Interviewer: The target is a DJ-1 family protein from Eubacteriales: MIARMLFATGYEEVEALTVVDLLRRAGIDCRMVSVYDEDYAVGSHNITIKMDEKISEIGGDADAVILPGGMPGVTNLIASDKVKEIVTGQYNSGKLVAAVCAAPTALGSFGILKDKKATCYPGMEGQLNSREFLTDPVVTDGNVVTSRGMGTSIEFGLKIVELLKDKDTADDLAVKIVYR

The starting minibinder is: GSEEKSKGERLVLAIAFFLPYIKYEMDLTEKQMERYLELKEEFKEFLEKNNYEEGLSDDPEFIKALKKVIQKVENFYEKVKADARRRRRRRRRQ

Folding the sequences together gives this model.
């Protein structure tokens, strides 16, 4: 079971690593993918992380593709034709696509959310291009999961674990990380 | 297809998202608010000058110029973040 998180310069470090950490704890092979084909990605708060894969070198399917928030990270995700190709292909195959904070607007810009309920970072709902905007911490609609920001990152990651594995795995993980 | 946005359209939306994101994330000073409003107006004028609505969204020169606008917004955000850190440090030492 493979998940891929797509990292562009300026990603939100806590949103990204919270999800990677939770998925790995759940036994999911969550790979950190450099959008710029670099060994390292610099976040919006100047934390530099070593990447697992380069976007041009990934092959084959993933069970989930995940976009972290952060600015200019989301601007850079939107600007990448390869990101658009991977995310759109993932969505069209019926496999999980997830985005948090400002990143749901990237899904919107790719045309993915027009028939979906979704959420995003406060104040960005006008650019979401969703069928319906909700303020729930995490919104699931079909194969799309969206969430609001750094403060909802644990709930967001636990929902992805639930969808990829099962509810019992997600609930056990929440206890083990002392979330509830 | 018609439900997809071109690269230029996506980047225009990205700038439109980035500006309010900064305003929401940061407590802008009066001077920073003036600069924020200037950037919003520059972006609006940039789109009008380049006839964005008339199908130039994928022109390489338009994309190049648009990325310069993005860089201005990014530079503003970095300055606002740096200033906020300095103000916090001064308050804690007083």
């Amino acid at each position: 079971m493979i998940a891929r998180m797509l990292f562009a310069t300026g990603y939100e470090e806590v949103e990204a690593l919270t999800v990677v950490d939770l998925l790995r704890r759940a036994g999911i092979d969550c790979r950190m993918v450099s959008v710029y084909d670099e060994d390292y990605a610099v976040g919006s708060h100047n934390i530099t992380i070593k990447m697992d894969e380069k976007i041009s070198e990934i092959g084959g399917d993933a069970d989930a593709v995940i976009l972290p928030g952060g600015m200019p990270g989301v601007t850079n995700l939107i600007a990448s034709d390869k990101v658009k190709e991977i995310v759109t292909g993932q969505y069209n195959s019926g496999k999980l696509v997830a985005a948090v904070c400002a990143a749901p607007t990237a899904l919107g810009s790719f045309g993915i959310l027009k028939d979906k309920k979704a959420t995003c970072y406060p104040g960005m709902e006008g650019q979401l291009n969703s069928r319906e905007f909700l303020t729930d911490p995490v919104v699931t609609d079909g194969n799309v999961v969206t969430s609001r920001g750094m403060g909802t990152s644990i709930e967001f990651g636990l929902k992805i674990v639930e969808l990829l594995k099962d509810k019992d795995t997600a609930d056990d993980l929440a206890v083990k990380i002392v979330y509830r | 297809g018609s439900e997809e946005k071109s690269k230029g359209e996506r980047l225009v939306l990205a700038i439109a998202f980035f500006l309010p994101y900064i305003k929401y994330e940061m407590d802008l000073t009066e001077k920073q608010m003036e600069r924020y409003l200037e950037l919003k107006e520059e972006f609006k004028e940039f789109l009008e000058k380049n006839n964005y609505e008339e199908g130039l969204s994928d022109d390489p020169e338009f994309i190049k110029a648009l990325k310069k606008v993005i860089q201005k917004v990014e530079n503003f955000y970095e300055k606002v973040k740096a200033d906020a850190r300095r103000r916090r440090r001064r308050r804690r030492r007083q």

Where do they meet?

Designer: The binder's first helix lies across the target's M71, P72, T75, I78 and A79, reaching Y121 and M124. Charged binder residues near the N-terminus meet the target's D81 and K84, and the third helix adds a few contacts. Every structure and binding effect here is computed, not measured.

Interviewer: Is the K5->L + R10->D variant a weaker or stronger partner?

Designer: Weaker, the prediction suggests, with no reliable placement on the target. The binder's K5 touches target S109, while its R10 forms a salt bridge with target D81 and hydrogen-bonds to the I78 backbone. Aspartate could repel D81, though the substitutions aren't separated.

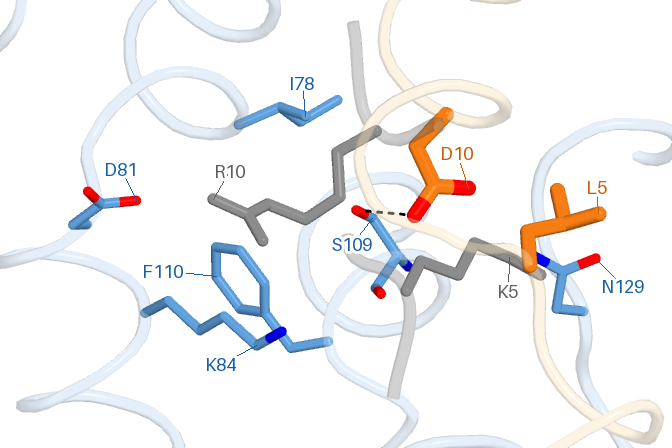
R10->D and K5->L near target I78, D81, K84 and S109, with old side chains gray, new ones orange and target residues blue. The close-ups each come from a single predicted structure, whose polar contacts are dashed; the text goes by what most predictions agree on, which may be fewer bonds.

Interviewer: Is binding preserved with R10->I + Y24->W?

Designer: No, predicted binding drops, and the pose is uncertain. Isoleucine cannot reproduce arginine's polar bonds, and tryptophan adds bulk where the binder's Y24 meets target Y121 and P122. Either could matter.

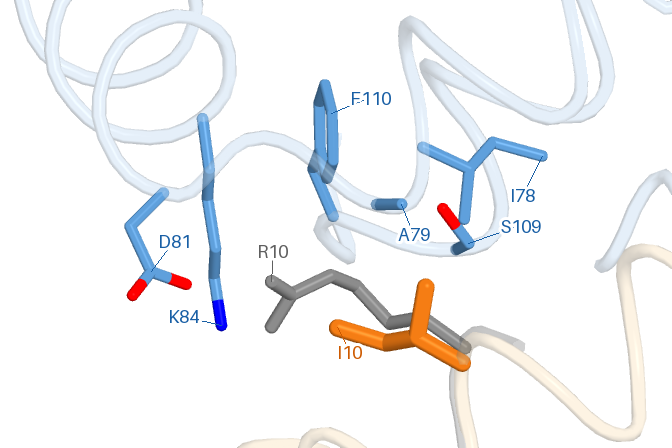
R10->I near target I78, D81 and K84.

Interviewer: Good or bad for binding: E4->S + K7->G?

Designer: Bad, as modelled, and no clear complex emerges. The binder's E4 and K7 form salt bridges with target K84 and D81, respectively. Both charges go, and glycine may also loosen the helix.

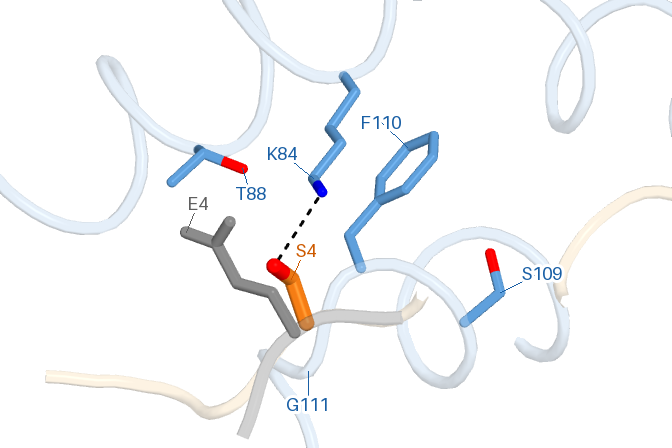
E4->S near target K84 and F110.

Interviewer: What would you expect from L11->N + I70->V?

Designer: Expect weaker binding, without a dependable pose. The binder's L11 rests against target A79, and its I70 against T75. One turns polar and the other shrinks, plausibly reducing nonpolar contact.

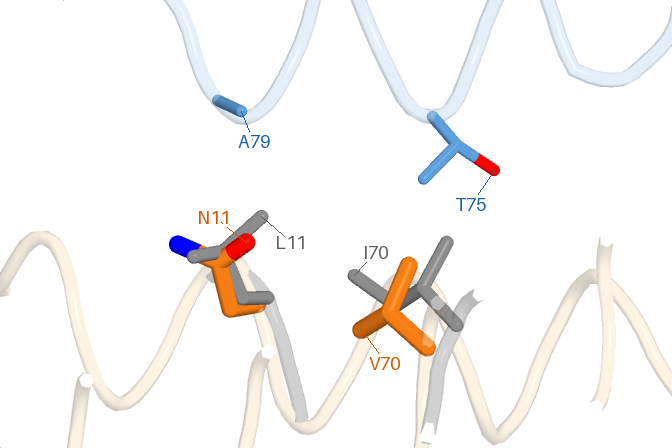
L11->N and I70->V near target T75 and A79.

Interviewer: Could E4->Q + R10->P give a tighter hold?

Designer: No, a looser one is predicted, with the placement unresolved. Neither new residue can form its predecessor's salt bridge, and proline, lacking a backbone NH, may distort the first helix.

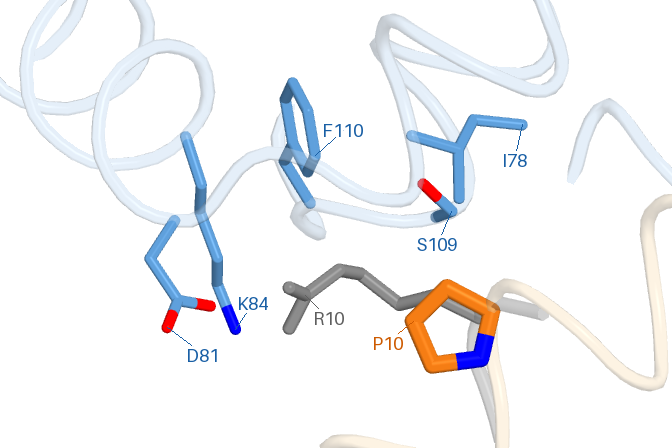
R10->P near target I78, D81 and K84.

Interviewer: Does K5->L + F18->L make this a weaker binder?

Designer: Yes, weaker in the prediction, which finds no convincing pose. The binder's K5 touches target S109, and its F18 covers target M71 and P72. Leucine could plausibly serve at either spot, so the contacts don't explain this.

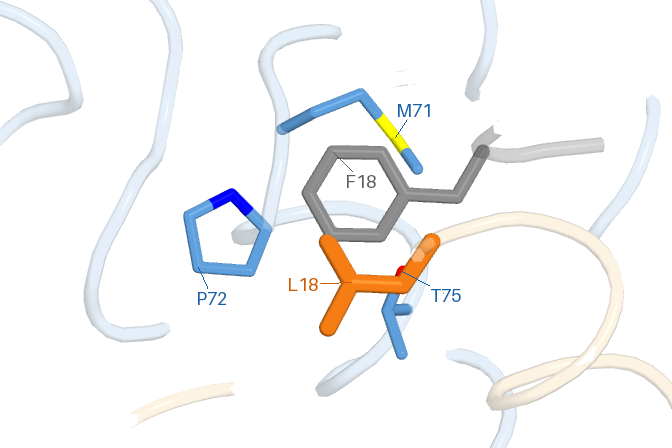
F18->L near target M71, P72 and T75.

Interviewer: Is F17->H + E74->F a weaker or stronger partner?

Designer: Weaker, it appears, with no trustworthy modelled complex. The binder's F17 lies against target I78, T105 and Q127, where histidine may be too polar. Phenylalanine also adds bulk where the binder's E74 meets target P72.

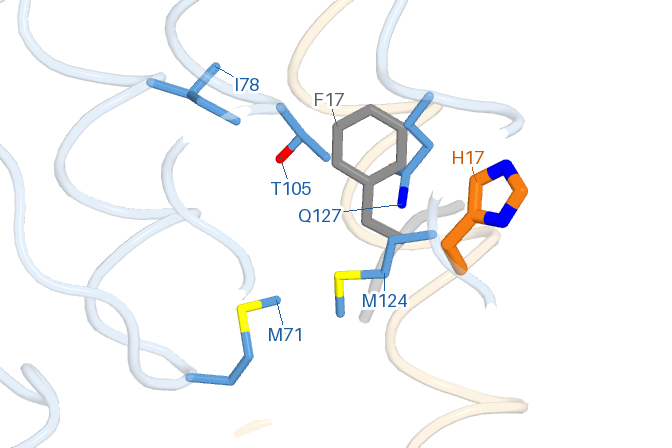
F17->H near target I78, T105 and Q127.

Interviewer: Does binding survive L11->F + L13->F?

Designer: It is predicted to fall, and the binder's position is unclear. Its L11 touches target A79, while its L13 has no lasting contact. Two added rings might crowd the helix against the target.

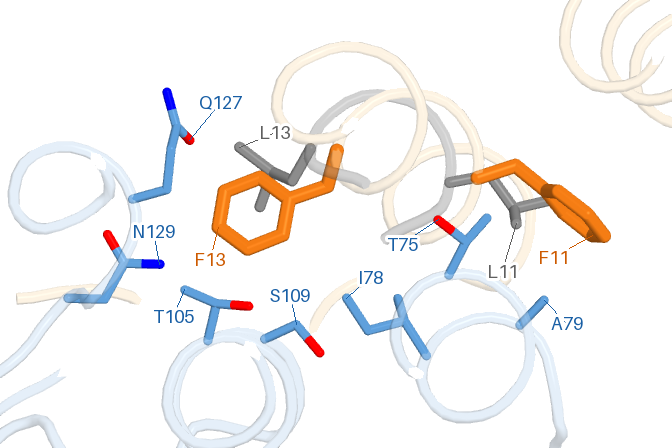
L13->F and L11->F near target T75, I78, A79 and Q127.

Interviewer: Is K5->R + Y77->V good or bad for binding?

Designer: Bad, by the calculation, with no settled pose. Arginine keeps the charge beside target S109, and the binder's Y77 only grazes target M71. Those contacts offer little explanation.

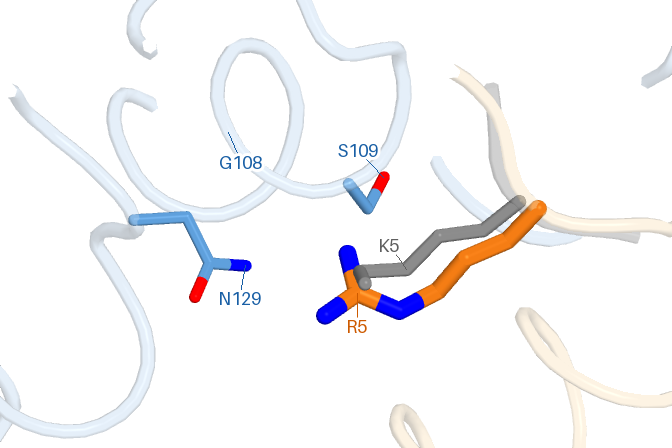
K5->R near target G108, S109 and N129.

Interviewer: What should I expect with L11->M + Y77->K?

Designer: Likely weaker binding, again without a reliable pose. Methionine is a mild change beside target A79, while lysine replaces a ring with a charge near target M71. The cause is unclear.

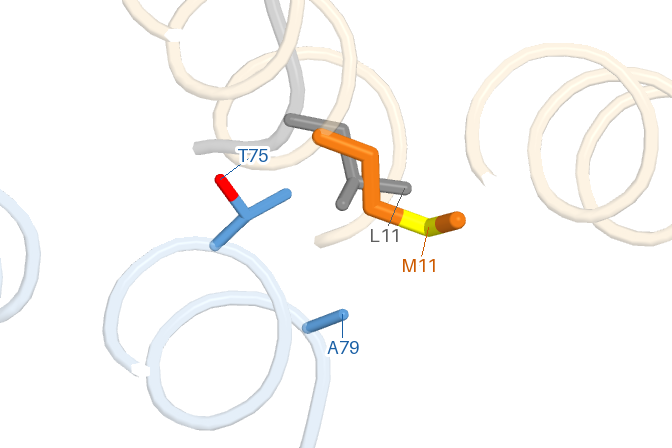
L11->M near target T75 and A79.

Interviewer: Could F18->M + E25->D tighten the hold?

Designer: No, the modelled hold loosens and the placement is doubtful. The binder loses its ring against target M71 and P72, and the shorter aspartate may miss the hydrogen bond its E25 makes with target Y121. The starting design remains the parent sequence.

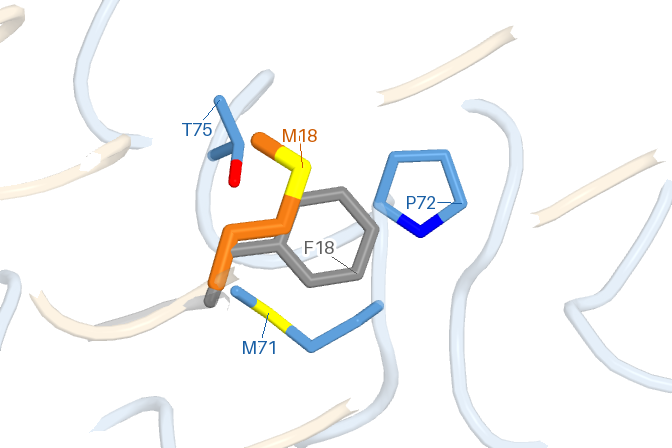
F18->M near target M71, P72 and T75.

Interviewer: Does F17->I + F18->L weaken the binder?

Designer: No, it is predicted to be stronger, and becomes the parent sequence. The binder's I17 keeps target T105 and Q127, trading I78 for M71 and M124, while its L18 keeps target M71 and P72. Elsewhere, the binder's K5 gains a backbone hydrogen bond with target S109, though contacts from its Y24 to P122 and I70 to T75 fade. Smaller aliphatic side chains may seat the helix better together, but F18->L also appeared in a losing pair, so it can't claim the credit alone.

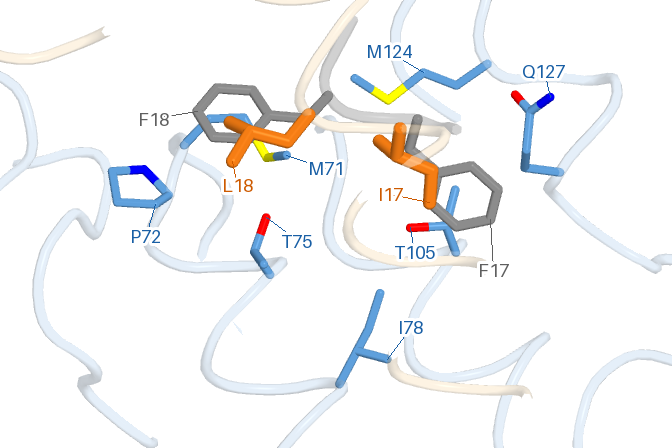
F17->I and F18->L near target M71, P72, T105, M124 and Q127.

Interviewer: Is E4->H + K5->H a weaker or stronger partner?

Designer: Apparently neither in the prediction, so the parent sequence stays. The binder's H4 replaces the salt bridge to target K84 with a hydrogen bond. Its H5 still touches target S109 but loses the backbone bond. This loop seems to tolerate some change.

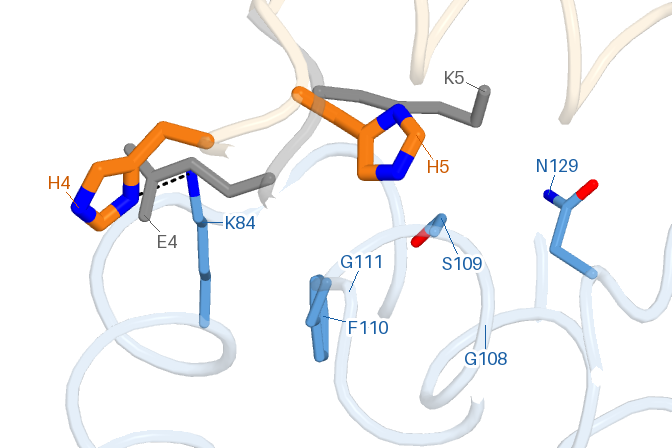
K5->H and E4->H near target K84 and S109.

Interviewer: Is binding preserved with L13->F + I70->V?

Designer: No, predicted binding is reduced, and the pair is dropped. The binder's L13 touches only target Q127, whereas F13 also reaches I78, T105 and S109. Its V70 loses a faint contact with target T75. More contacts need not mean a better fit, and these don't explain the decline.

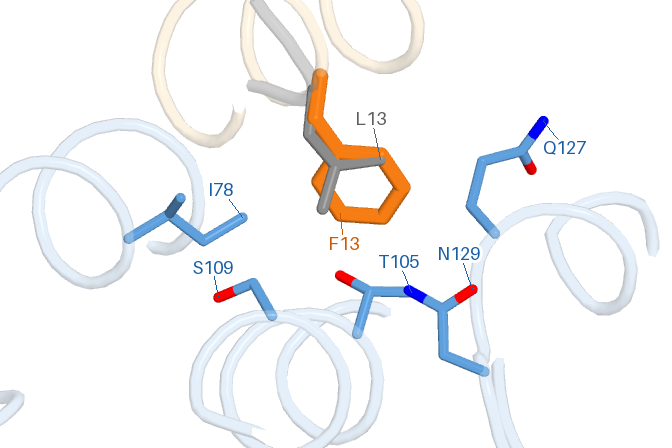
L13->F near target I78, T105, S109 and Q127.

Interviewer: Good or bad for binding: E4->L + L18->D?

Designer: Very bad, as computed, with no credible pose. Leucine cannot bond with target K84 as the binder's E4 does, and aspartate brings a charge to the nonpolar target M71 and P72. Burying that charge is probably costly, but this trial doesn't isolate it.

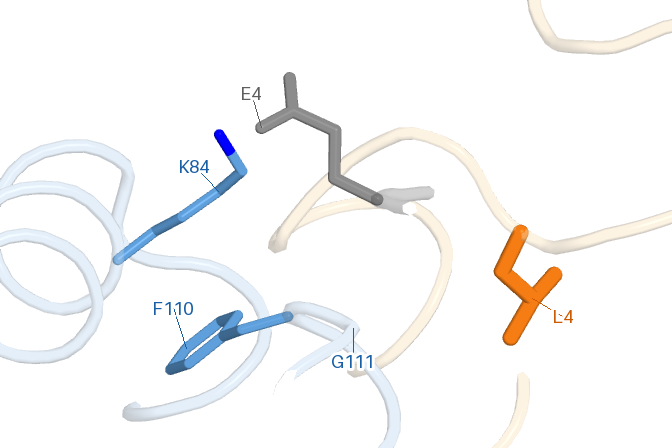
E4->L near target K84 and F110, with the variant laid onto the earlier design's pose.

Interviewer: What would you expect from S2->G + K5->L?

Designer: Expect stronger binding, probably, and this becomes the parent sequence. The binder's S2 had no lasting contact, but now the backbones of G2 and E3 hydrogen-bond to target N129. Its L5 keeps both contacts with target S109, while its A14 slips off target I78. Glycine's flexibility may let the loop settle. K5->L was also in two losing pairs, so its own effect is uncertain.

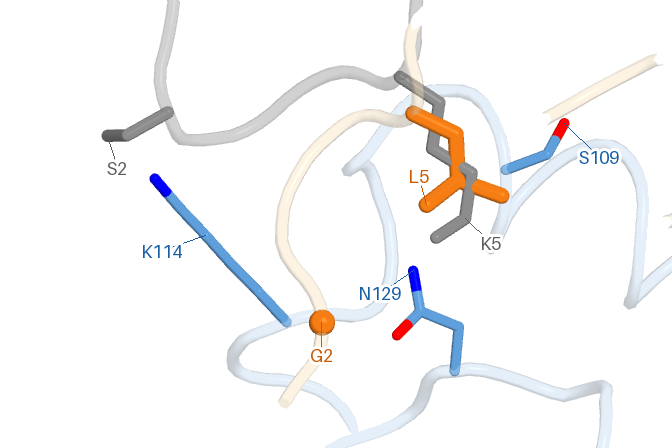
K5->L and S2->G near target S109, K114 and N129.

Interviewer: Could F62->V + E74->L give a tighter hold?

Designer: Yes, a tighter one is predicted, and both are carried forward. Binder position 62 has no steady target contact either way. Its L74 meets target P72 as glutamate did, perhaps suiting that nonpolar ring better. The binder's L13 and A14 gain contact with target I78, and A14's backbone bonds to target T75. Meanwhile its I17 leaves target T105, and its Y21 and Y24 leave Y121. Either substitution could drive this shift.

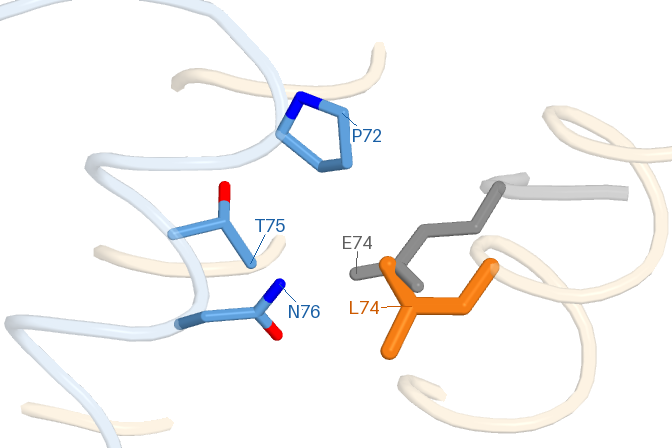
E74->L near target P72, T75 and N76.

Interviewer: Does A14->P + K81->L make this a weaker binder?

Designer: Yes, far weaker in the prediction, with no dependable placement. Proline may kink the helix where the binder's A14 sits against target T75 and I78. Leucine also cannot make the hydrogen bonds from the binder's K81 to target N46 and the G43 backbone.

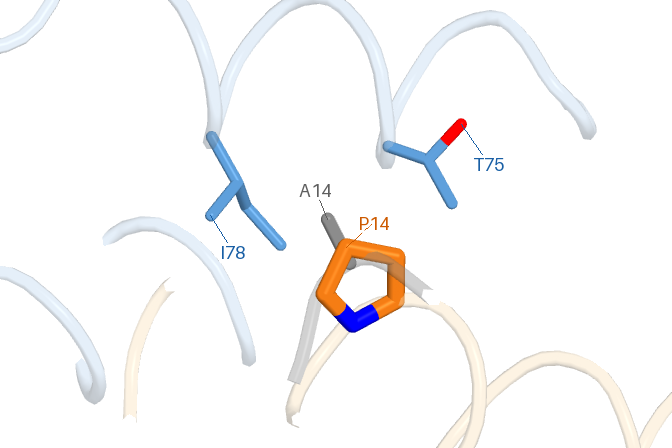
A14->P near target T75 and I78.

Interviewer: Which design comes out best overall?

Designer: The one carrying S2->G + K5->L + F17->I + F18->L + F62->V + E74->L. It is predicted to bind far better than the start, with a confidently modelled interface: GGEELSKGERLVLAIAILLPYIKYEMDLTEKQMERYLELKEEFKEFLEKNNYEEGLSDDPEVIKALKKVIQKVLNFYEKVKADARRRRRRRRRQ

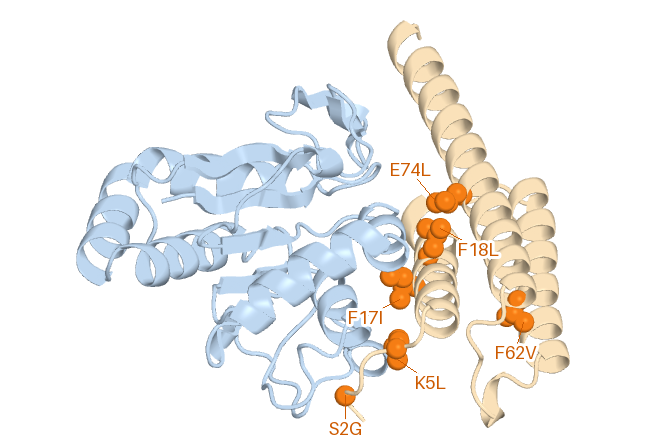
The whole final complex, with the target pale blue, the binder pale orange and side chains that differ from the start as orange spheres.

Interviewer: What does this target want from a binder?

Designer: The predictions favor a nonpolar helical face with polar anchors around it. The binder's I17 and L18, medium-sized aliphatic residues, cover target M71, P72, V74 and M124, supported by the binder's Y21, L74 and Y77. Its L11, L13 and small A14 lie against the target's helix from T75 to A79.

Among the anchors, they favor keeping the binder's K7 and R10 positive beside target D81, its K81 near target G43 and N46, and a hydrogen-bonding side chain at position 4 for target K84. A flexible N-terminal loop can offer backbone bonds to target S109 and N129.

They disfavor proline in the first helix, replacing the binder's R10, a negative charge at its position 18, and phenylalanine at its position 13. Because every substitution came with a partner, these are inferences about combinations, and any single position's contribution remains uncertain.